User: The target is a cyclase from Geodermatophilus sabuli: MVYLVSIFPVPDYDLWQTELARGTERRRRHGVTRHWVYRGSDDPNEVMMVMELASLEDAKAFLASPEAGTRAWMDRIGMEIYPTFFVGERIEEADYEDTHDPAQRA

The starting design is a 91-residue minibinder: SAERRRLLRQMEENAGDAERLAELARRLAEAAAARAREAGIVPRSGFRLRALVGGRLVDAELPQVSRSDNPEVWAEFVDMRDSLIRILMRN

The two are predicted to dock like this:
């Protein structure tokens, strides 16, 4: 599984949410299996979106889509600037639990 | 825009050469900054793209122009960044 993370300002969050819902089938066709949306604590119009994709190839295909829709999409939701993004795998995961087990401390 | 298109074409032709791509990306950033200055725009903090090419990191930072600053320059820069992503993500 790979994760595509995007961070961007959305001037109209409700409109963005509506347009996000319209993109569900496109994301599914590109192998997106889950997504998460986070709103900034200090600025709720700063959004971080995380998408889970089956493979790096799927993430690359999603990003490299030949669709001429980037400008049209940004116009529809009123976005002013191109999103920042990151693609990566989760290579480490840890739960922070209070245990008395010396093997877990090493 | 002819210079930016030429640079993007050269980047496509050199998609496996990280040193050449880094040099071309630097030239692309300079040409984009010049375009923004010609339009009377002070560009925002850049769009940064990092990609592994042949096991080496290519790190490119391009200027951003908002749609409200100048819709024509904004559209040119959106297309440029889409092209750059396509080139760097083909690995």
């Amino acid at each position: 599984m790979v994760y595509l993370v995007s961070i961007f300002p959305v001037p109209d969050y409700d409109l963005w949410q509506t347009e996000l819902a319209r993109g569900t089938e496109r994301r599914r066709r590109h192998g997106v299996t889950r997504h998460w949306v986070y709103r900034g604590s200090d600025d709720p119009n700063e959004v971080m979106m995380v998408m889970e994709l089956a493979s790096l190839e799927d993430a690359k295909a999603f990003l490299a889509s030949p669709e001429a829709g980037t400008r049209a999409w940004m116009d529809r939701i009123g976005m002013e600037i191109y999103p920042t993004f990151f693609v990566g795998e989760r290579i480490e995961e840890a739960d922070y639990e209070d245990t008395h087990d010396p093997a877990q401390r090493a | 825009s002819a210079e930016r298109r030429r640079l993007l074409r050269q980047m496509e032709e050199n998609a496996g050469d990280a040193e050449r791509l880094a040099e071309l990306a630097r030239r692309l950033a300079e040409a984009a900054a010049a375009r923004a200055r010609e339009a009377g725009i002070v560009p925002r903090s850049g769009f940064r793209l990092r990609a592994l090419v042949g096991g080496r990191l290519v790190d490119a930072e391009l200027p951003q122009v908002s749609r409200s600053d100048n819709p024509e320059v904004w559209a040119e820069f959106v297309d440029m960044r889409d092209s750059l992503i396509r080139i760097l993500m083909r690995n």

How does it sit?

Advisor: All structures and outcomes here are computed estimates, with nothing measured. The binder's third helix lays Trp74, Val78, Asp82, Ile85 and Met89 across a surface that includes target Leu63, Thr70, Met74 and Tyr82. Binder loop residues Arg67 and Ser68 hold target Glu80, while Phe47 and Leu49, on the binder's first strand, rest against target Phe85.

User: What happens with the binder edits Phe47 to Leu, Ser66 to Glu and Arg67 to Glu?

Advisor: They are predicted to diminish binding sharply, leaving no reliable pose. Binder Arg67 forms salt bridges with target Asp75 and Glu80, so new acids here probably turn attraction into repulsion. The starting design remains the parent, the best design so far.

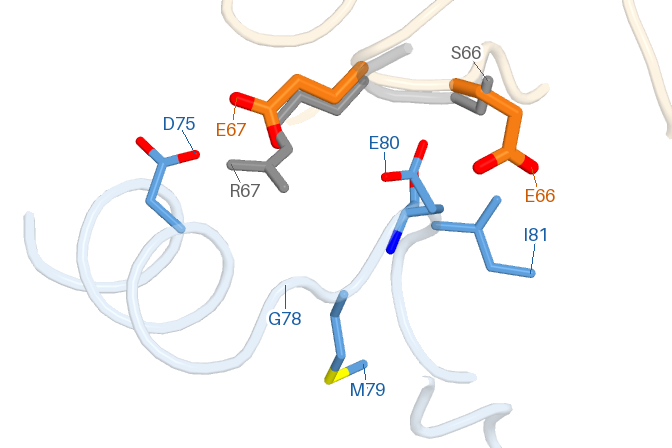
Arg67 to Glu and Ser66 to Glu are overlaid on the parent's pose, old side chains gray and new ones orange, with target Asp75 and Glu80 in blue. Here and below, any dashes link polar atoms that lie close in one sampled model; some don't hold up in repeat predictions, and the text doesn't count them.

User: And Arg67 to His with Val78 to Tyr?

Advisor: The modelled interaction gets much weaker, with no dependable placement. Binder Val78 nestles among target Thr70, Arg71, Met74 and Tyr82, where tyrosine may be too bulky, though histidine could also contribute.

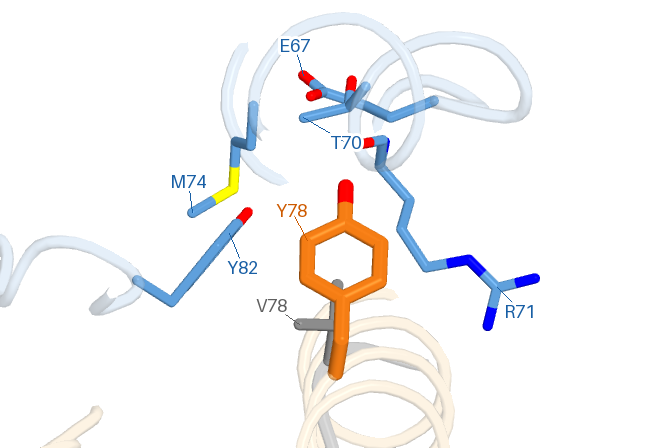
Val78 to Tyr is shown among target Thr70, Arg71, Met74 and Tyr82.

User: What about Val65 to Ser, Asp82 to Leu and Met89 to Ile?

Advisor: This mutant is far less likely to bind, by the model, and its pose is uncertain. Leucine cannot reproduce binder Asp82's hydrogen bonds to target Thr70 and Tyr82. Isoleucine may also lack methionine's reach toward target Lys60 and Leu63.

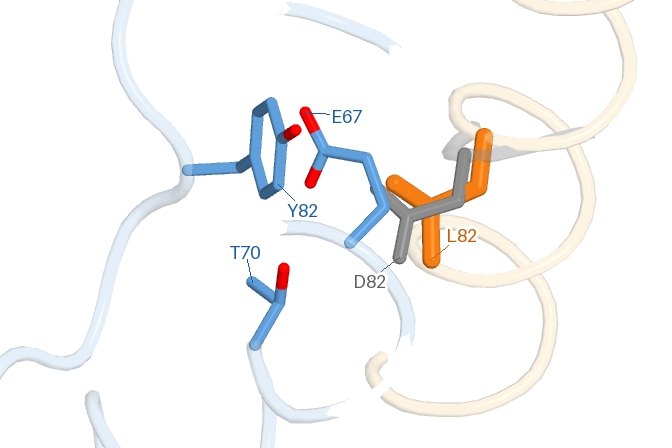
Asp82 to Leu appears beside target Thr70 and Tyr82.

User: How do Leu49 to Gln, Ser68 to Asp, Val78 to Ile and Asp82 to Arg fare?

Advisor: Predicted binding diminishes greatly, and no clear pose emerges. Binder Asp68 would face the like charge of target Glu80, while arginine puts a long, positive side chain where a short acid fits. Either could be disruptive.

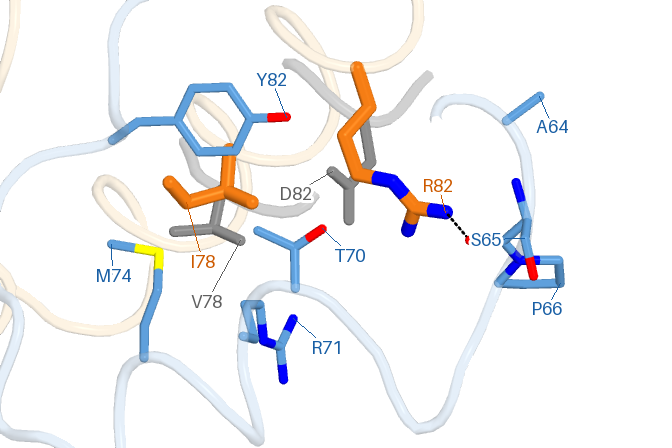
Val78 to Ile and Asp82 to Arg are drawn with target Thr70, Arg71 and Tyr82.

User: What comes of Phe47 to Gln and Ala75 to Leu?

Advisor: The modelled interaction gets stronger, and this mutant becomes the parent. Binder Gln47 still lies against target Tyr82 and trades target Phe85 for hydrogen bonds to Thr84 and the Pro83 backbone. Binder Leu75 reaches target Met74 as well as Arg71. These gains seem to outweigh losses such as binder Leu49's contact with target Phe85.

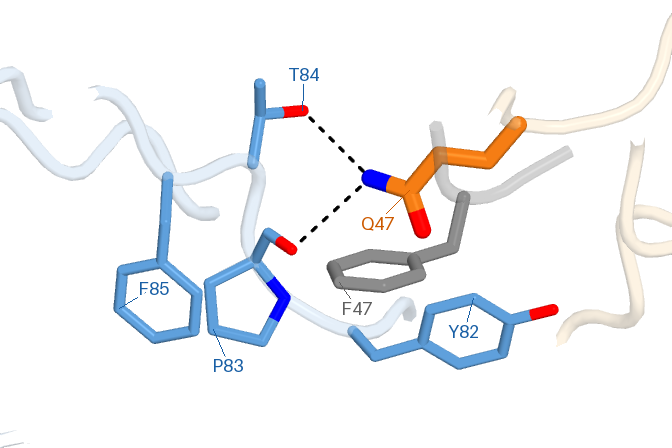
Phe47 to Gln is shown beside target Tyr82, Pro83, Thr84 and Phe85.

User: And Gln64 to Arg, Trp74 to Phe, Phe77 to Tyr and Arg81 to Met?

Advisor: These are predicted to boost binding, and all carry forward. Binder Phe74 keeps tryptophan's contacts with target Met74, Met79 and Glu80, exchanging Thr70 for Ile81. Binder Tyr77 now leans on target Tyr82, and binder Met81 stays against it, though arginine's hydrogen bond to target Pro83 goes. Binder Arg64 is peripheral. Better hydrophobic packing is plausible, but no edit is isolated.

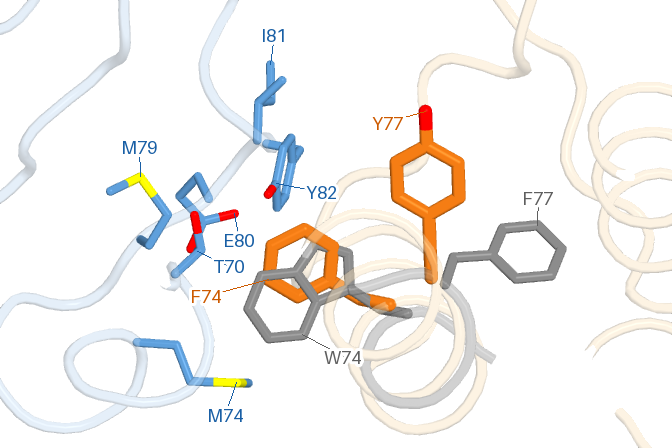
Trp74 to Phe and Phe77 to Tyr appear with target Met74, Met79, Ile81 and Tyr82.

User: What about Ser68 to Gly with Ser83 to Glu?

Advisor: The mutant is less likely to bind, by the model. Glycine keeps the backbone hydrogen bond to target Glu80 but loses the one from serine's hydroxyl. That is the likelier cause, since binder position 83 makes no lasting target contact either way.

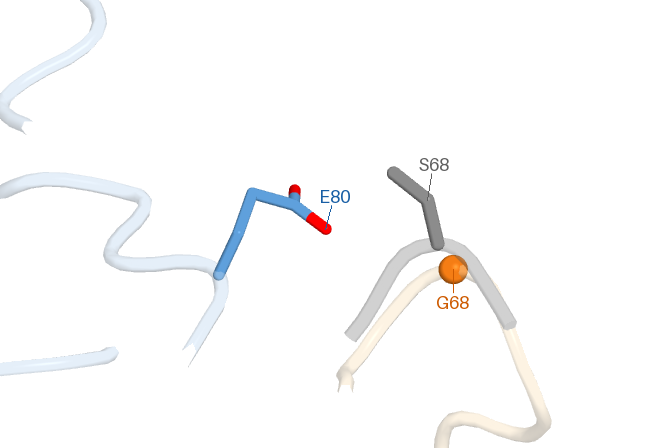
Ser68 to Gly is drawn beside target Glu80.

User: And Ser66 to Glu with Phe74 to Val?

Advisor: The modelled interaction gets far weaker, with no trustworthy pose. Valine probably cannot cover target Met74, Met79 and Ile81 as phenylalanine does. Binder Ser66 touches target Glu80, so glutamate again risks repulsion.

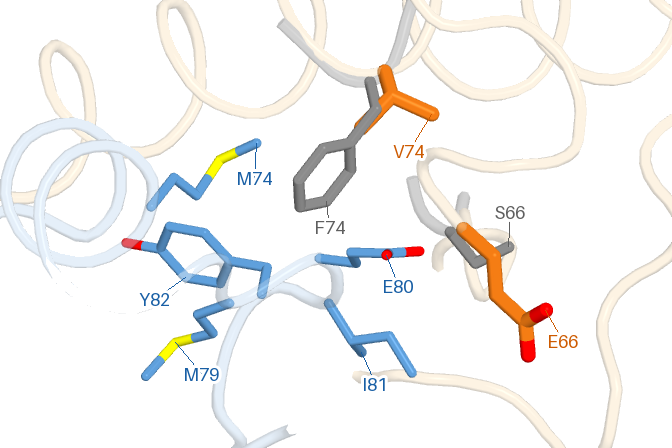
Phe74 to Val and Ser66 to Glu are shown with target Met74, Met79 and Glu80.

User: What do Leu75 to Met, Ile85 to Val and Arg86 to His do?

Advisor: They are predicted to diminish binding greatly. Methionine loses target Met74, the shorter valine loses target Phe85 and only grazes Tyr82, and histidine hardly reaches target Ala64. Binder Asp82 also releases target Gly69 and Thr70, suggesting looser helix packing.

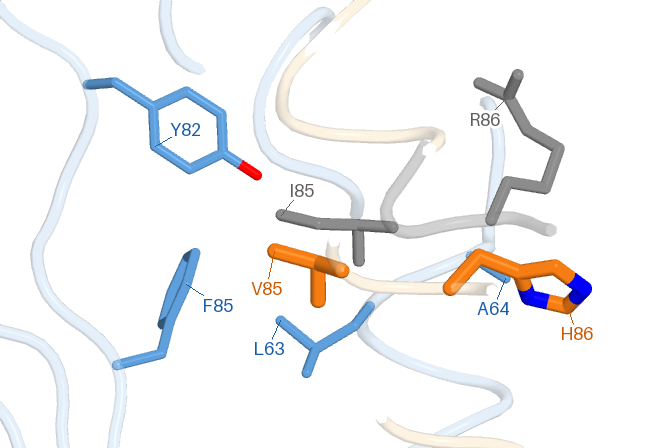
Ile85 to Val and Arg86 to His appear near target Ala64, Tyr82 and Phe85.

User: How about Tyr77 to His and Arg90 to Gln?

Advisor: Predicted binding is essentially unchanged, and the parent stays. Histidine gives up contact with target Tyr82, while binder position 90 only brushes target Ala64 either way. Gains elsewhere, including a hydrogen bond from binder Gln47 to target Thr84, may compensate.

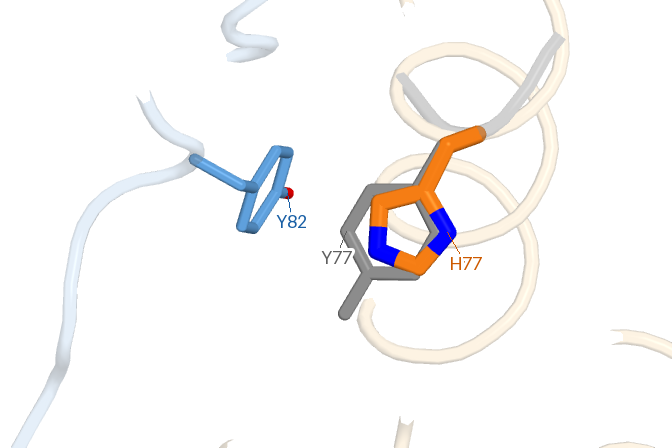
Tyr77 to His is shown beside target Tyr82.

User: What about Arg67 to Leu, Phe74 to Tyr, Met81 to Gln and Ile85 to Thr?

Advisor: Binding becomes far less likely, by the model, with no settled pose. Leucine cannot make arginine's polar side-chain contacts, and the other edits bring polar groups against target Met74, Tyr82 and Phe85, possibly spoiling hydrophobic packing.

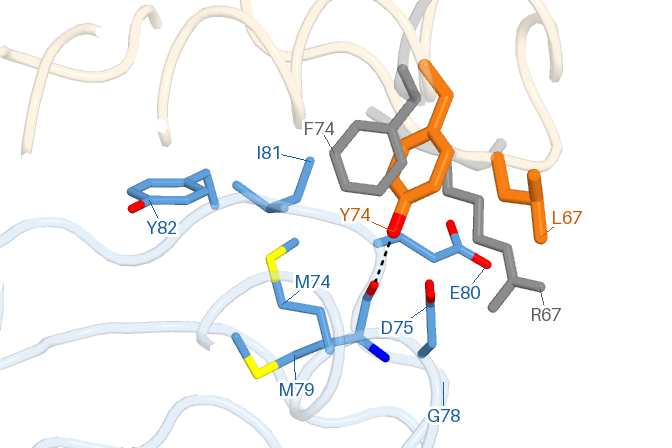
Phe74 to Tyr and Arg67 to Leu appear with target Met74, Asp75 and Glu80.

User: And Glu12 to Asp, Asp59 to Ile and Arg67 to Gln?

Advisor: By the model, this mutant is more likely to bind, and it becomes the parent. Binder Gln67 keeps the backbone pairing with target Glu80 but loses arginine's bonds to target Asp75 and Met74. Binder Gln47 gains packing against target Tyr82, and the other two edited residues have no consistent contact with the target. The contacts do not clearly explain the improvement, but the salt bridge to target Asp75 appears dispensable.

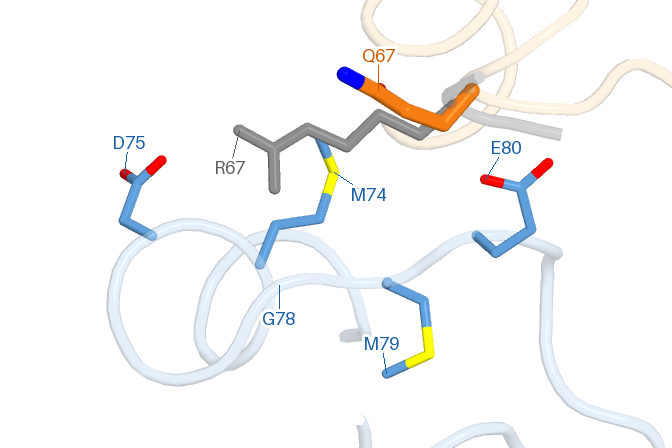
Arg67 to Gln is drawn with target Met74, Asp75 and Glu80.

User: How do Gln67 to Leu, Asp79 to Glu, Met81 to Ile and Asp82 to Gly fare?

Advisor: The modelled interaction gets much weaker, and placement is unreliable. Glycine removes the side chain that hydrogen-bonds to target Tyr82 and the Thr70 and Arg71 backbone, and may also destabilize the binder's helix. The other edits could contribute.

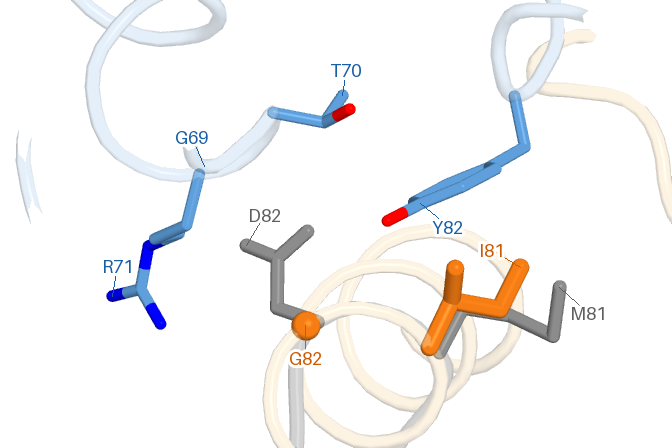
Asp82 to Gly and Met81 to Ile are overlaid on the parent's pose near target Thr70, Arg71 and Tyr82.

User: And Ser66 to Arg, Phe74 to Arg and Met81 to Gln?

Advisor: Predicted binding diminishes steeply, without a convincing pose. Binder Arg74 would put a charge against target Met74, Met79 and Ile81, and glutamine may cover target Tyr82 less well than methionine.

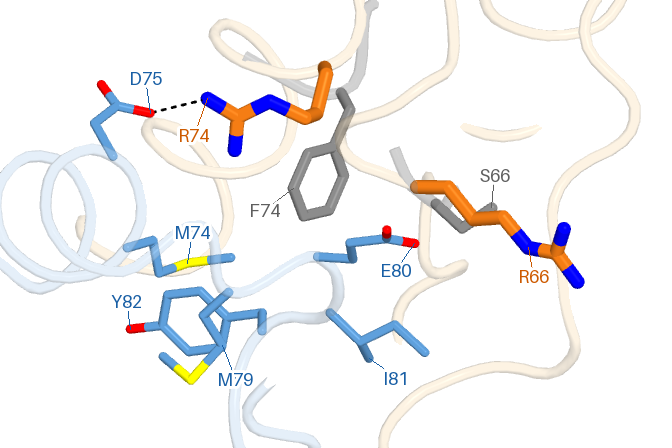
Phe74 to Arg and Ser66 to Arg appear beside target Met74, Met79 and Glu80.

User: What about Phe74 to Met, Leu75 to Asn, Met81 to Ile and Asp82 to Glu?

Advisor: This mutant is much less likely to bind, by the model, and cannot be placed reliably. Packing around target Met74 probably suffers, and glutamate may be too long for aspartate's hydrogen bonds.

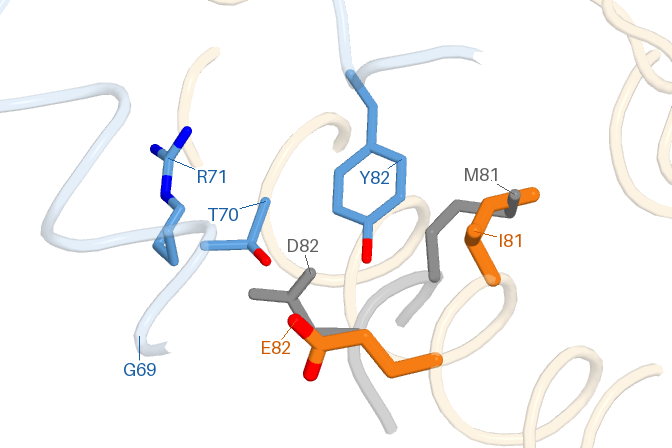
Asp82 to Glu and Met81 to Ile are shown with target Thr70, Arg71 and Tyr82.

User: And Leu52 to Ile, Asp79 to Pro and Arg86 to Val?

Advisor: The modelled interaction gets far weaker, leaving the pose unresolved. Proline removes the salt bridge to target Arg71 and probably distorts the binder's helix, while valine may not reach target Ala64.

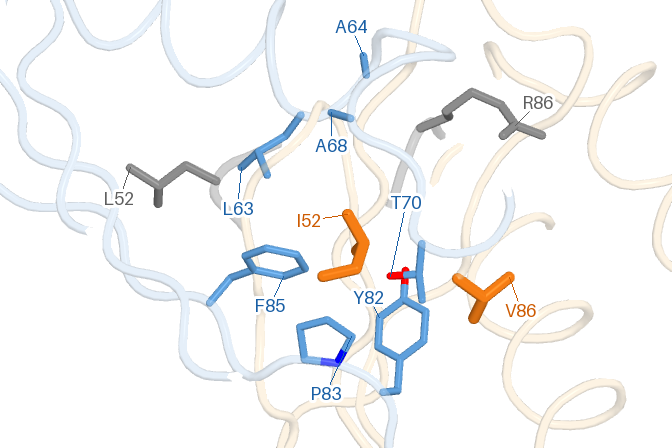
Arg86 to Val and Leu52 to Ile are overlaid on the parent's pose near target Leu63 and Ala64.

User: Which design is best overall?

Advisor: The current parent, predicted to bind far better than the start: SAERRRLLRQMDENAGDAERLAELARRLAEAAAARAREAGIVPRSGQRLRALVGGRLVIAELPRVSQSDNPEVFLEYVDMMDSLIRILMRN

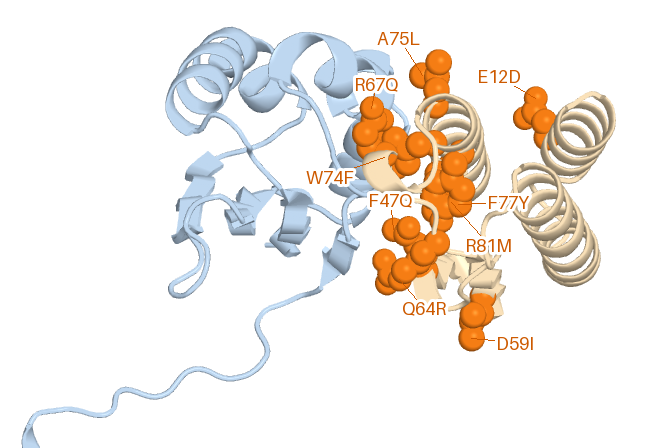
The final complex shows the target in pale blue and the binder in pale orange, with changed side chains as orange spheres.

User: What does this target want from a binder?

Advisor: The predictions favor a hydrophobic helix face, with binder Phe74, Leu75, Val78, Met81 and Ile85 covering target Met74, Tyr82 and Phe85. They favor short acids at binder positions 79, for the salt bridge to target Arg71, and 82, for hydrogen bonds. Neutral polar residues suit the strand and loop: binder Gln47 against the target backbone, and binder Ser66, Gln67 and Ser68 around target Glu80.

Because edits come in groups, individual preferences are inferences. The predictions disfavor acids in that binder loop, bulk at 78, small or charged residues at 74, replacing Asp82, shortening Ile85, and glycine or proline within the contact helix.